# Side-chain changes in a minibinder against a Bacilli helix-turn-helix protein

The target was a helix-turn-helix domain-containing protein from Bacilli.

Target sequence: MYLTIDQTAEYLNLPVHEIQRLIRENQIRIVTVDDEILIYQEQFNLFLKEMEKKKRERDEFLSTPIPEDPDIKDED

Starting binder sequence: SAALRRYIRQLRERIRQLEAIASSLRRDFEAAARRGGVSAAFYEAMFERYFGRMLQRHLAILRRLLREALARQ

Predicted starting complex, target first:
């Protein structure tokens, strides 16, 4: 599937200006149809799969409470 | 005290664990970027957005708490 720049920003949850920068720097693959830039969505698939896998590792760690300061506990 | 020393150990362990996670994520993502055909600049934008800021904020909190606890020792 091919996405517009705005649709790509929404898909990746990045600001539009970051997508524009990456296009300008030839960091993502595009096609131009008429005067419109389109981005093949599936170029990101393997990376997004790996990112989702690693997101679970981060979420697991961050779900563990920060150690409690003994001076903040009520007693003694 | 023993409670304060235990707290300091827990903070150090959590910092070490988070640093290890951050290093592991960076290595794995760099390898995945090569395998997946995405550029380092794209990887860096995604990593910073989803992981880097949150990991650094969490580390900053833990390091501050450790510094304050050590001052009480």
């Amino acid at each position: 599937m091919y996405l517009t720049i705005d649709q790509t920003a929404e898909y990746l949850n990045l600001p539009v200006h970051e997508i524009q920068r990456l296009i300008r720097e030839n960091q993502i693959r595009i096609v131009t149809v008429d005067d419109e830039i389109l981005i093949y969505q599936e170029q990101f698939n393997l990376f997004l799969k790996e990112m989702e896998k690693k997101k679970r590792e981060r979420d697991e760690f961050l779900s563990t409470p920060i150690p409690e300061d003994p001076d903040i506990k009520d007693e003694d | 005290s023993a409670a304060l020393r235990r707290y300091i150990r827990q903070l150090r362990e959590r910092i070490r664990q988070l640093e290890a996670i951050a290093s592991s994520l960076r290595r794995d993502f760099e390898a995945a970027a090569r395998r997946g055909g995405v550029s380092a600049a794209f990887y860096e934008a995604m990593f910073e957005r989803y992981f880097g800021r949150m990991l650094q904020r969490h580390l900053a909190i833990l390091r501050r708490l450790l510094r304050e606890a050590l001052a009480r020792q």

Nothing was measured in a lab: the structures were predicted, and each effect was judged by the model's score for the interface.

## Arg14 to Leu

Changing Arg14 to Leu, in the binder's first helix, left the ranking about the same. The arginine had hydrogen-bonded to the target backbone at Thr64 and Pro65 and lain against Phe61, Thr64 and Pro67. Leucine kept only the Pro67 contact, so those bonds appeared dispensable in this background. The starting design remained the current lead.

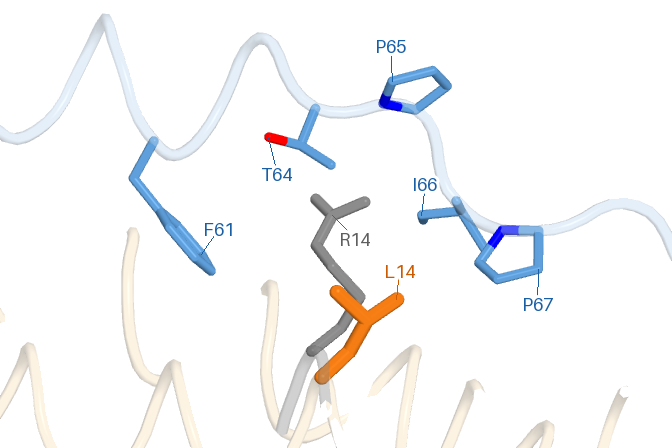
Arg14 to Leu, with the old side chain gray, the new one orange, and target Phe61, Thr64, Pro65, Ile66 and Pro67 blue. In every panel, a dashed line is a polar contact in that particular model; a bond that most other predictions lack is treated as absent in the text.

## Ile21 to Val

Shortening Ile21 to Val, further along the first helix, had a neutral predicted effect. Both side chains rested against target Phe61, suggesting that isoleucine's extra carbon added little. The change was not kept.

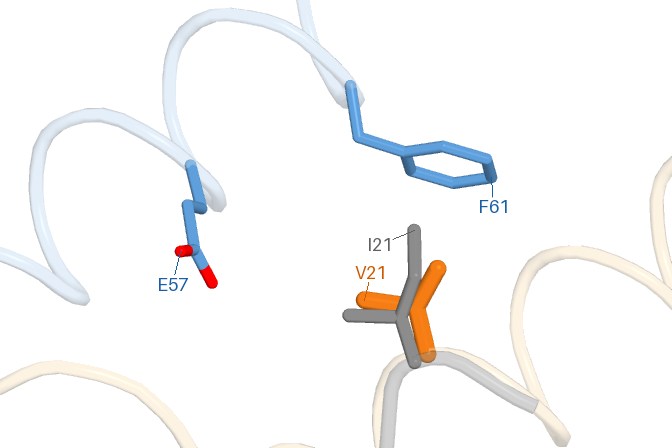
Ile21 to Val, with target Glu57 and Phe61.

## Leu18 to Thr

The design changing Leu18 to Thr in the first helix ranked far higher than the current lead. The smaller, more polar threonine met target Phe61, as leucine had. Elsewhere, binder Arg49 gained a hydrogen bond to target Asn13 and binder Tyr50 reached target Lys55, while binder Gly37 and Met54 lost their respective contacts with target Arg29 and Leu62.

A smaller residue may have let the helices settle differently, although the contacts did not explain so large a gain. This design became the current lead.

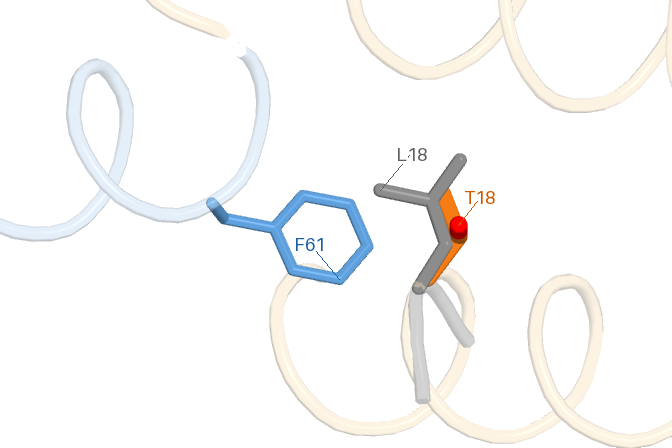
Leu18 to Thr, with target Phe61.

## Phe29 to Val

Changing Phe29 to Val, late in the first helix, was predicted to improve binding greatly. Valine preserved the hydrophobic contacts with target Phe47 and Met51 and gave up the one with Lys54, while binder Met54 regained target Leu62. The aromatic ring was perhaps bulkier than this surface could comfortably accept. Val29 joined Thr18 in the current lead.

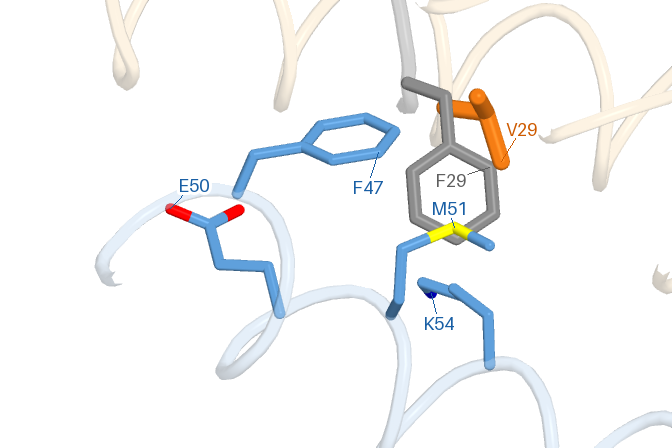
Phe29 to Val, with target Phe47, Glu50, Met51 and Lys54.

## Arg72 to His

With Arg72 changed to His at the end of the binder's second helix, the design ranked about level with the current lead. A salt bridge to target Asp69 disappeared, and histidine found no lasting partner. An ion pair at the edge of an interface competes with water, which may explain why it was hardly missed. Arg72 stayed.

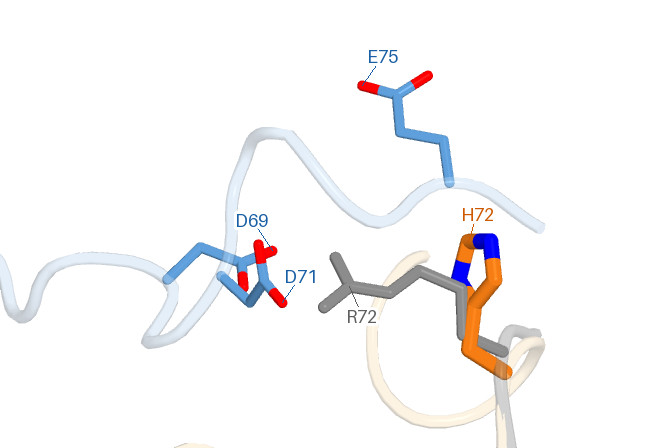
Arg72 to His, with target Asp69, Asp71 and Glu75.

## Ala45 to Arg

The predicted effect of Ala45 to Arg, in the second helix, was negative. Alanine had sat against target Leu14, whereas arginine lay along Glu18 without forming a salt bridge. Trading a small nonpolar contact for a long, flexible, charged side chain was apparently unfavorable, and the change was dropped.

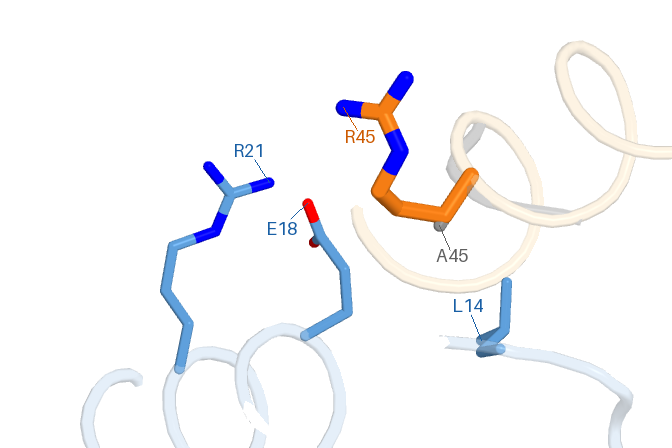
Ala45 to Arg, with target Leu14, Glu18 and Arg21.

## Ala41 to Thr

Changing Ala41 to Thr, near the start of the second helix, gave a design far inferior by the score. Either residue contacted target Gln27, and the only loss was a distant hydrogen bond from binder Arg14 to the backbone of target Phe61. That hardly explained the drop, though a beta-branched side chain might have crowded the site or strained the helix. Ala41 was retained.

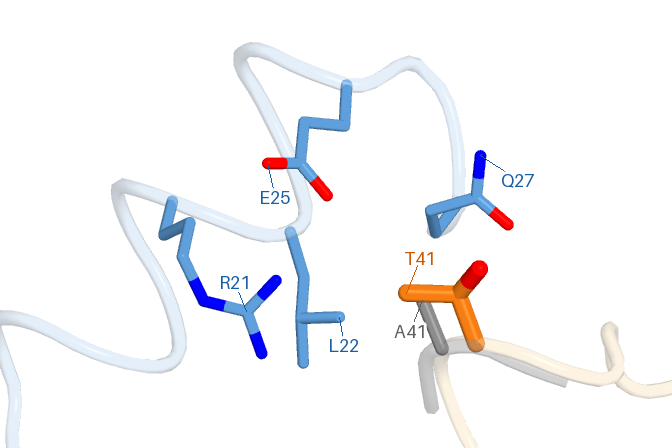
Ala41 to Thr, with target Arg21, Leu22, Glu25 and Gln27.

## Met46 to Phe

The design carrying Met46 to Phe in the second helix ranked lower than the current lead. Methionine had spanned target Leu12, Leu14, Phe47 and Met51. The ring held Phe47 and Met51 and added Leu48, but left Leu12 and Leu14, and binder Tyr50 also lost target Met51. The new packing seemingly did not repay those losses, so the change was set aside.

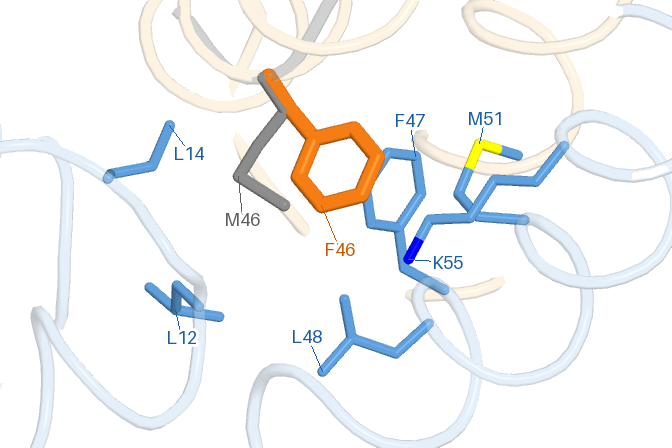
Met46 to Phe, with target Leu12, Leu14, Phe47, Leu48, Met51 and Lys55.

## Leu65 to Gln

Leu65 to Gln, late in the second helix, made no real difference to the score. Both residues only grazed target Ile66, consistent with a peripheral position that tolerated a polar side chain. Binder Met54 lost target Leu62 at no evident cost. The current lead stood.

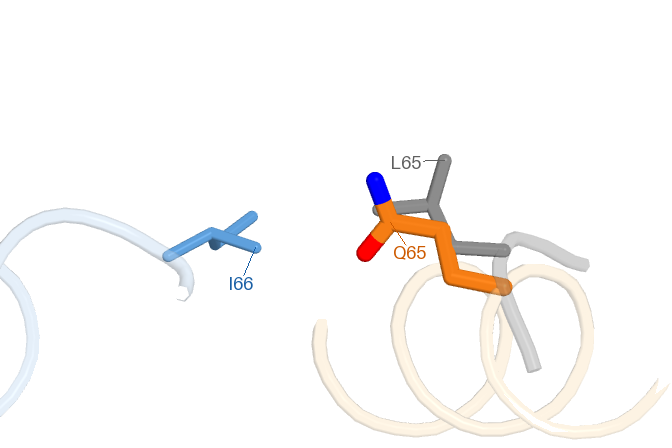
Leu65 to Gln, with target Ile66.

## Val38 to Met

Changing Val38 to Met, in the loop joining the binder's helices, was predicted to impair binding severely. Valine had nestled against target Phe47, but methionine went to Gln43 and Phe44. Binder Tyr43 lost Phe47 too, and binder Ser39 lost its hydrogen bond to the backbone of target Gln27. The longer side chain probably unseated the turn. Val38 stayed.

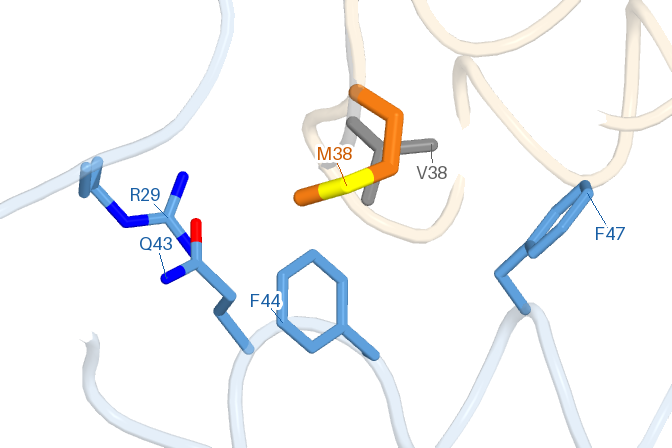
Val38 to Met, with target Arg29, Gln43, Phe44 and Phe47.

## Phe51 to Asp

Phe51 to Asp, midway along the second helix, had a strongly negative predicted effect. The ring had covered target Met51, Lys54, Lys55 and Arg58. Aspartate replaced all of this with a salt bridge to Arg58, while binder Leu55 came against target Arg58 and Leu62.

Lysine and arginine have long nonpolar stems, and covering them appeared to be worth more here than pairing with a charged tip. The current lead kept Phe51.

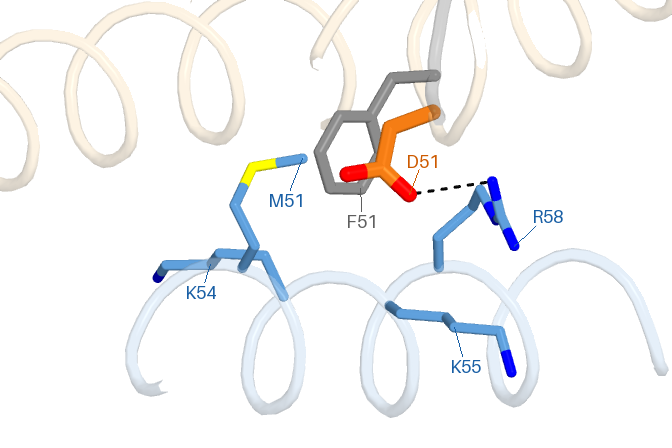
Phe51 to Asp, with target Met51, Lys54, Lys55 and Arg58.

## Met46 to Leu

With binder Met46 changed to Leu, the design ranked far lower. Leucine still touched target Leu12, Leu14 and Phe47 but no longer reached Met51. Phenylalanine had kept that contact and suffered less, suggesting that reach toward target Met51 mattered at this position. Leucine was not carried forward.

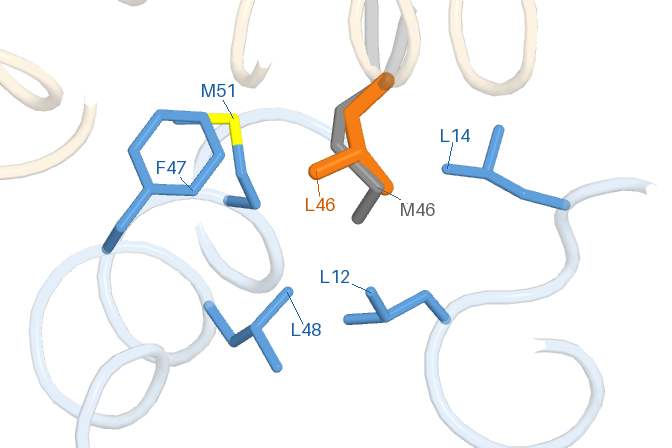
Met46 to Leu, with target Leu12, Leu14, Phe47, Leu48 and Met51.

## Asp28 to Leu

The first-helix change Asp28 to Leu was far inferior by the score. Leucine stayed against target Lys54 and removed a like-charge approach to Glu57, but could not form aspartate's salt bridge with that lysine. Binder Val29 lost target Phe47 and Met51, binder Ala32 also lost Phe47, and the binder's loop picked up contacts with target Arg29, Gln43 and Phe44.

The salt bridge may therefore have held the neighboring hydrophobic residues in register. Asp28 was retained.

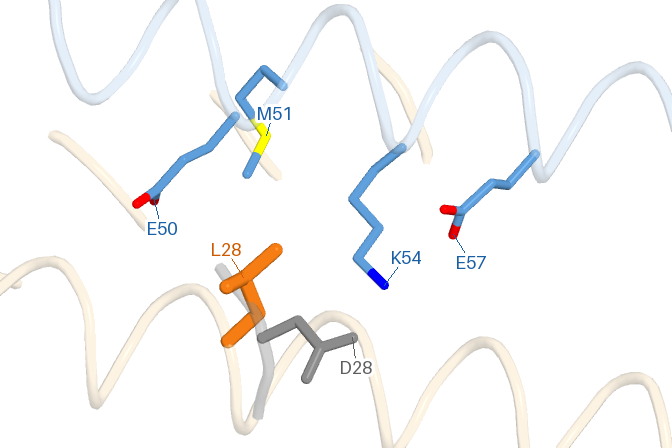
Asp28 to Leu, with target Glu50, Met51, Lys54 and Glu57.

## Tyr7 to Phe

Changing Tyr7 to Phe, early in the first helix, was predicted to leave binding essentially unchanged. Both rings lay along the target's tail from Pro67 to Pro70, so the hydroxyl seemed to contribute little. The current lead kept its tyrosine.

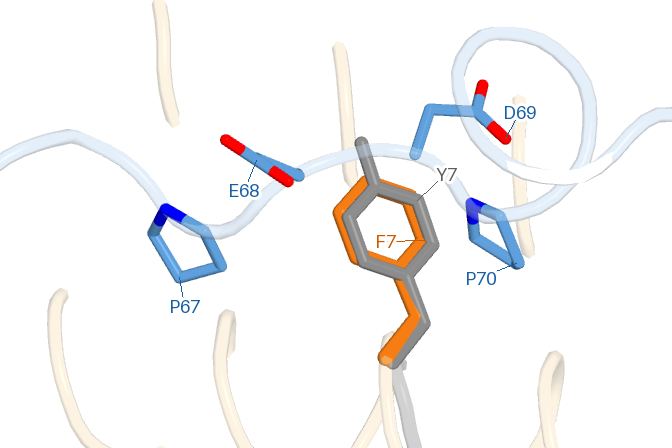
Tyr7 to Phe, with target Pro67, Glu68, Asp69 and Pro70.

## Arg14 to Leu and Arg72 to Phe

A design combining Arg14 to Leu and Arg72 to Phe, one in each helix, ranked far lower than the current lead. Leu14 touched target Pro67 but gave up the backbone hydrogen bonds to Phe61, Thr64 and Pro65. Phe72 merely brushed target Ile72 in place of the salt bridge to Asp69, and binder Ala3 lost target Pro70.

Each arginine had been replaced alone with little effect, so they may have backed each other up in holding the target's tail. However, Leu14 had been tested in an earlier background and Phe72 never alone, leaving the cause uncertain. Neither change was kept.

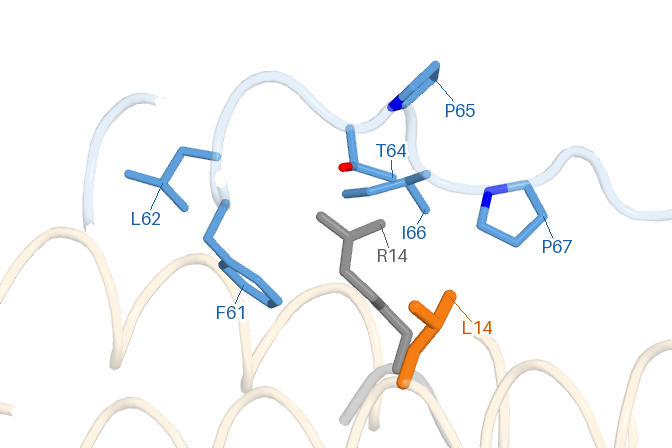
Arg14 to Leu, with target Phe61, Leu62, Thr64, Pro65, Ile66 and Pro67.

## Met46 to Tyr and Tyr50 to His

Together, Met46 to Tyr and Tyr50 to His, a turn apart in the second helix, were superior by the score. Like phenylalanine before it, Tyr46 left target Leu12 and Leu14 and sat against Phe47, Leu48 and Met51, but it also reached Lys55 and hydrogen-bonded to it. His50 lost target Met51, kept the contact with Lys55 and the hydrogen bonds to Leu12 and Arg58, and added a bond to the Asn13 backbone.

The new polar contacts plausibly made a ring at position 46 worthwhile, although neither change could be credited alone. Both entered the current lead.

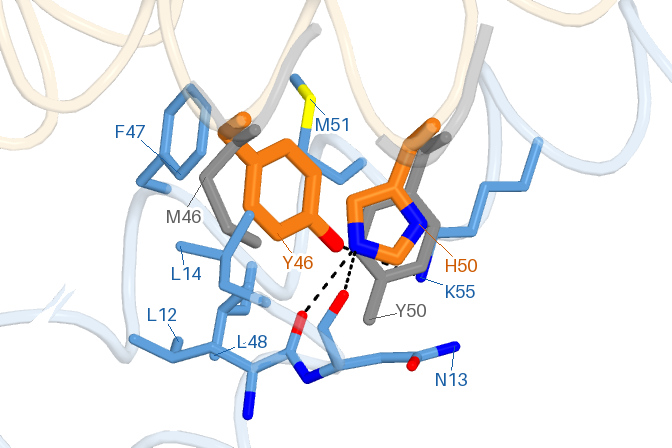
Met46 to Tyr and Tyr50 to His, with target Leu12, Asn13, Leu14, Phe47, Leu48, Met51 and Lys55.

## Thr18 to Tyr and Ala45 to Leu

Pairing Thr18 to Tyr in the first helix with Ala45 to Leu in the second was predicted to impair binding. Tyr18 reached target Leu62 as well as Phe61. Leu45 engaged target Leu14, Glu18 and Leu22, in a region alanine had only skimmed. Meanwhile binder Arg14 gained target Pro67 but lost its bond to the Pro65 backbone, and binder Arg49 lost a hydrogen bond to target Asn13.

Added bulk may have displaced these polar contacts, though the two changes could not be separated. Both were dropped.

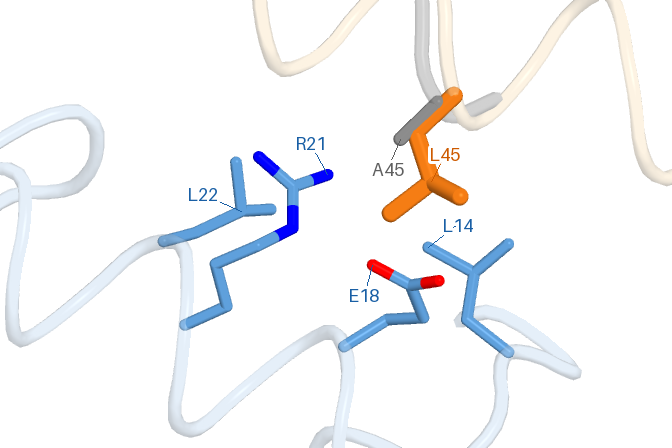
Ala45 to Leu, with target Leu14, Glu18, Arg21 and Leu22.

## Phe42 to Leu

Phe42 to Leu, early in the second helix, ranked about even with the current lead. Leucine kept target Phe44 but lost Leu12 and Phe47, and the contacts did not show why this was tolerated. Phe42 stayed.

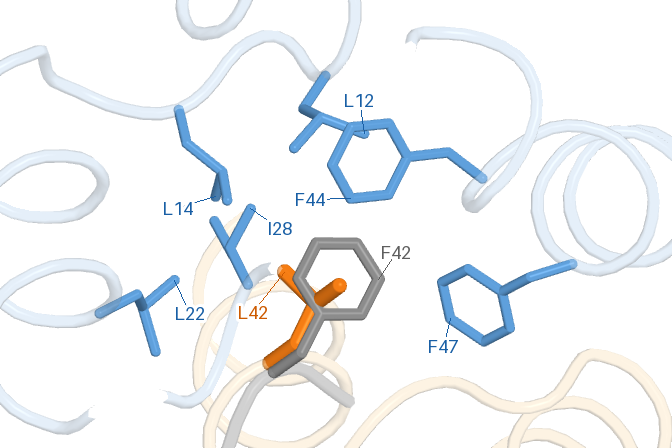
Phe42 to Leu, with target Leu12, Leu14, Leu22, Ile28, Phe44 and Phe47.

## Leu18 to Thr, Phe29 to Val, Met46 to Tyr and Tyr50 to His combined

The best design carried these four changes. It ranked far higher than the start, and its interface was predicted with confidence.

Final binder sequence: SAALRRYIRQLRERIRQTEAIASSLRRDVEAAARRGGVSAAFYEAYFERHFGRMLQRHLAILRRLLREALARQ

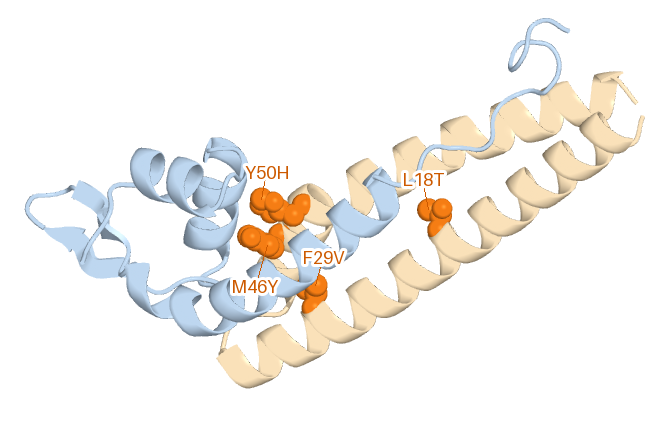
The whole final complex, with the target pale blue, the binder pale orange and the side chains that differ from the start as orange spheres.

## What this target wants from a binder

The predictions favored closely fitted nonpolar cover over target Phe47 and Met51, with compact valines at binder positions 29 and 38 and an aromatic ring at 51 extending across the stems of target Lys54, Lys55 and Arg58. Beside this patch they favored an acidic residue at binder position 28, paired with target Lys54. Binder position 46 needed enough reach for target Met51, and did best as tyrosine together with His50, a pair that added hydrogen bonds to target Lys55 and Asn13.

Small residues were preferred at binder positions 18, 41 and 45: threonine against target Phe61, and alanines near target Gln27 and Leu14. Along the target's tail, either tyrosine or phenylalanine served at binder position 7, while replacing Arg14 and Arg72 together was costly.

The predictions argued against lengthening binder Val38, branching at Ala41, placing leucine at 46, removing the Asp28 salt bridge, or exchanging the Phe51 ring for a charge. Extra bulk was no reliable route to better predicted binding, even where it touched more of the target.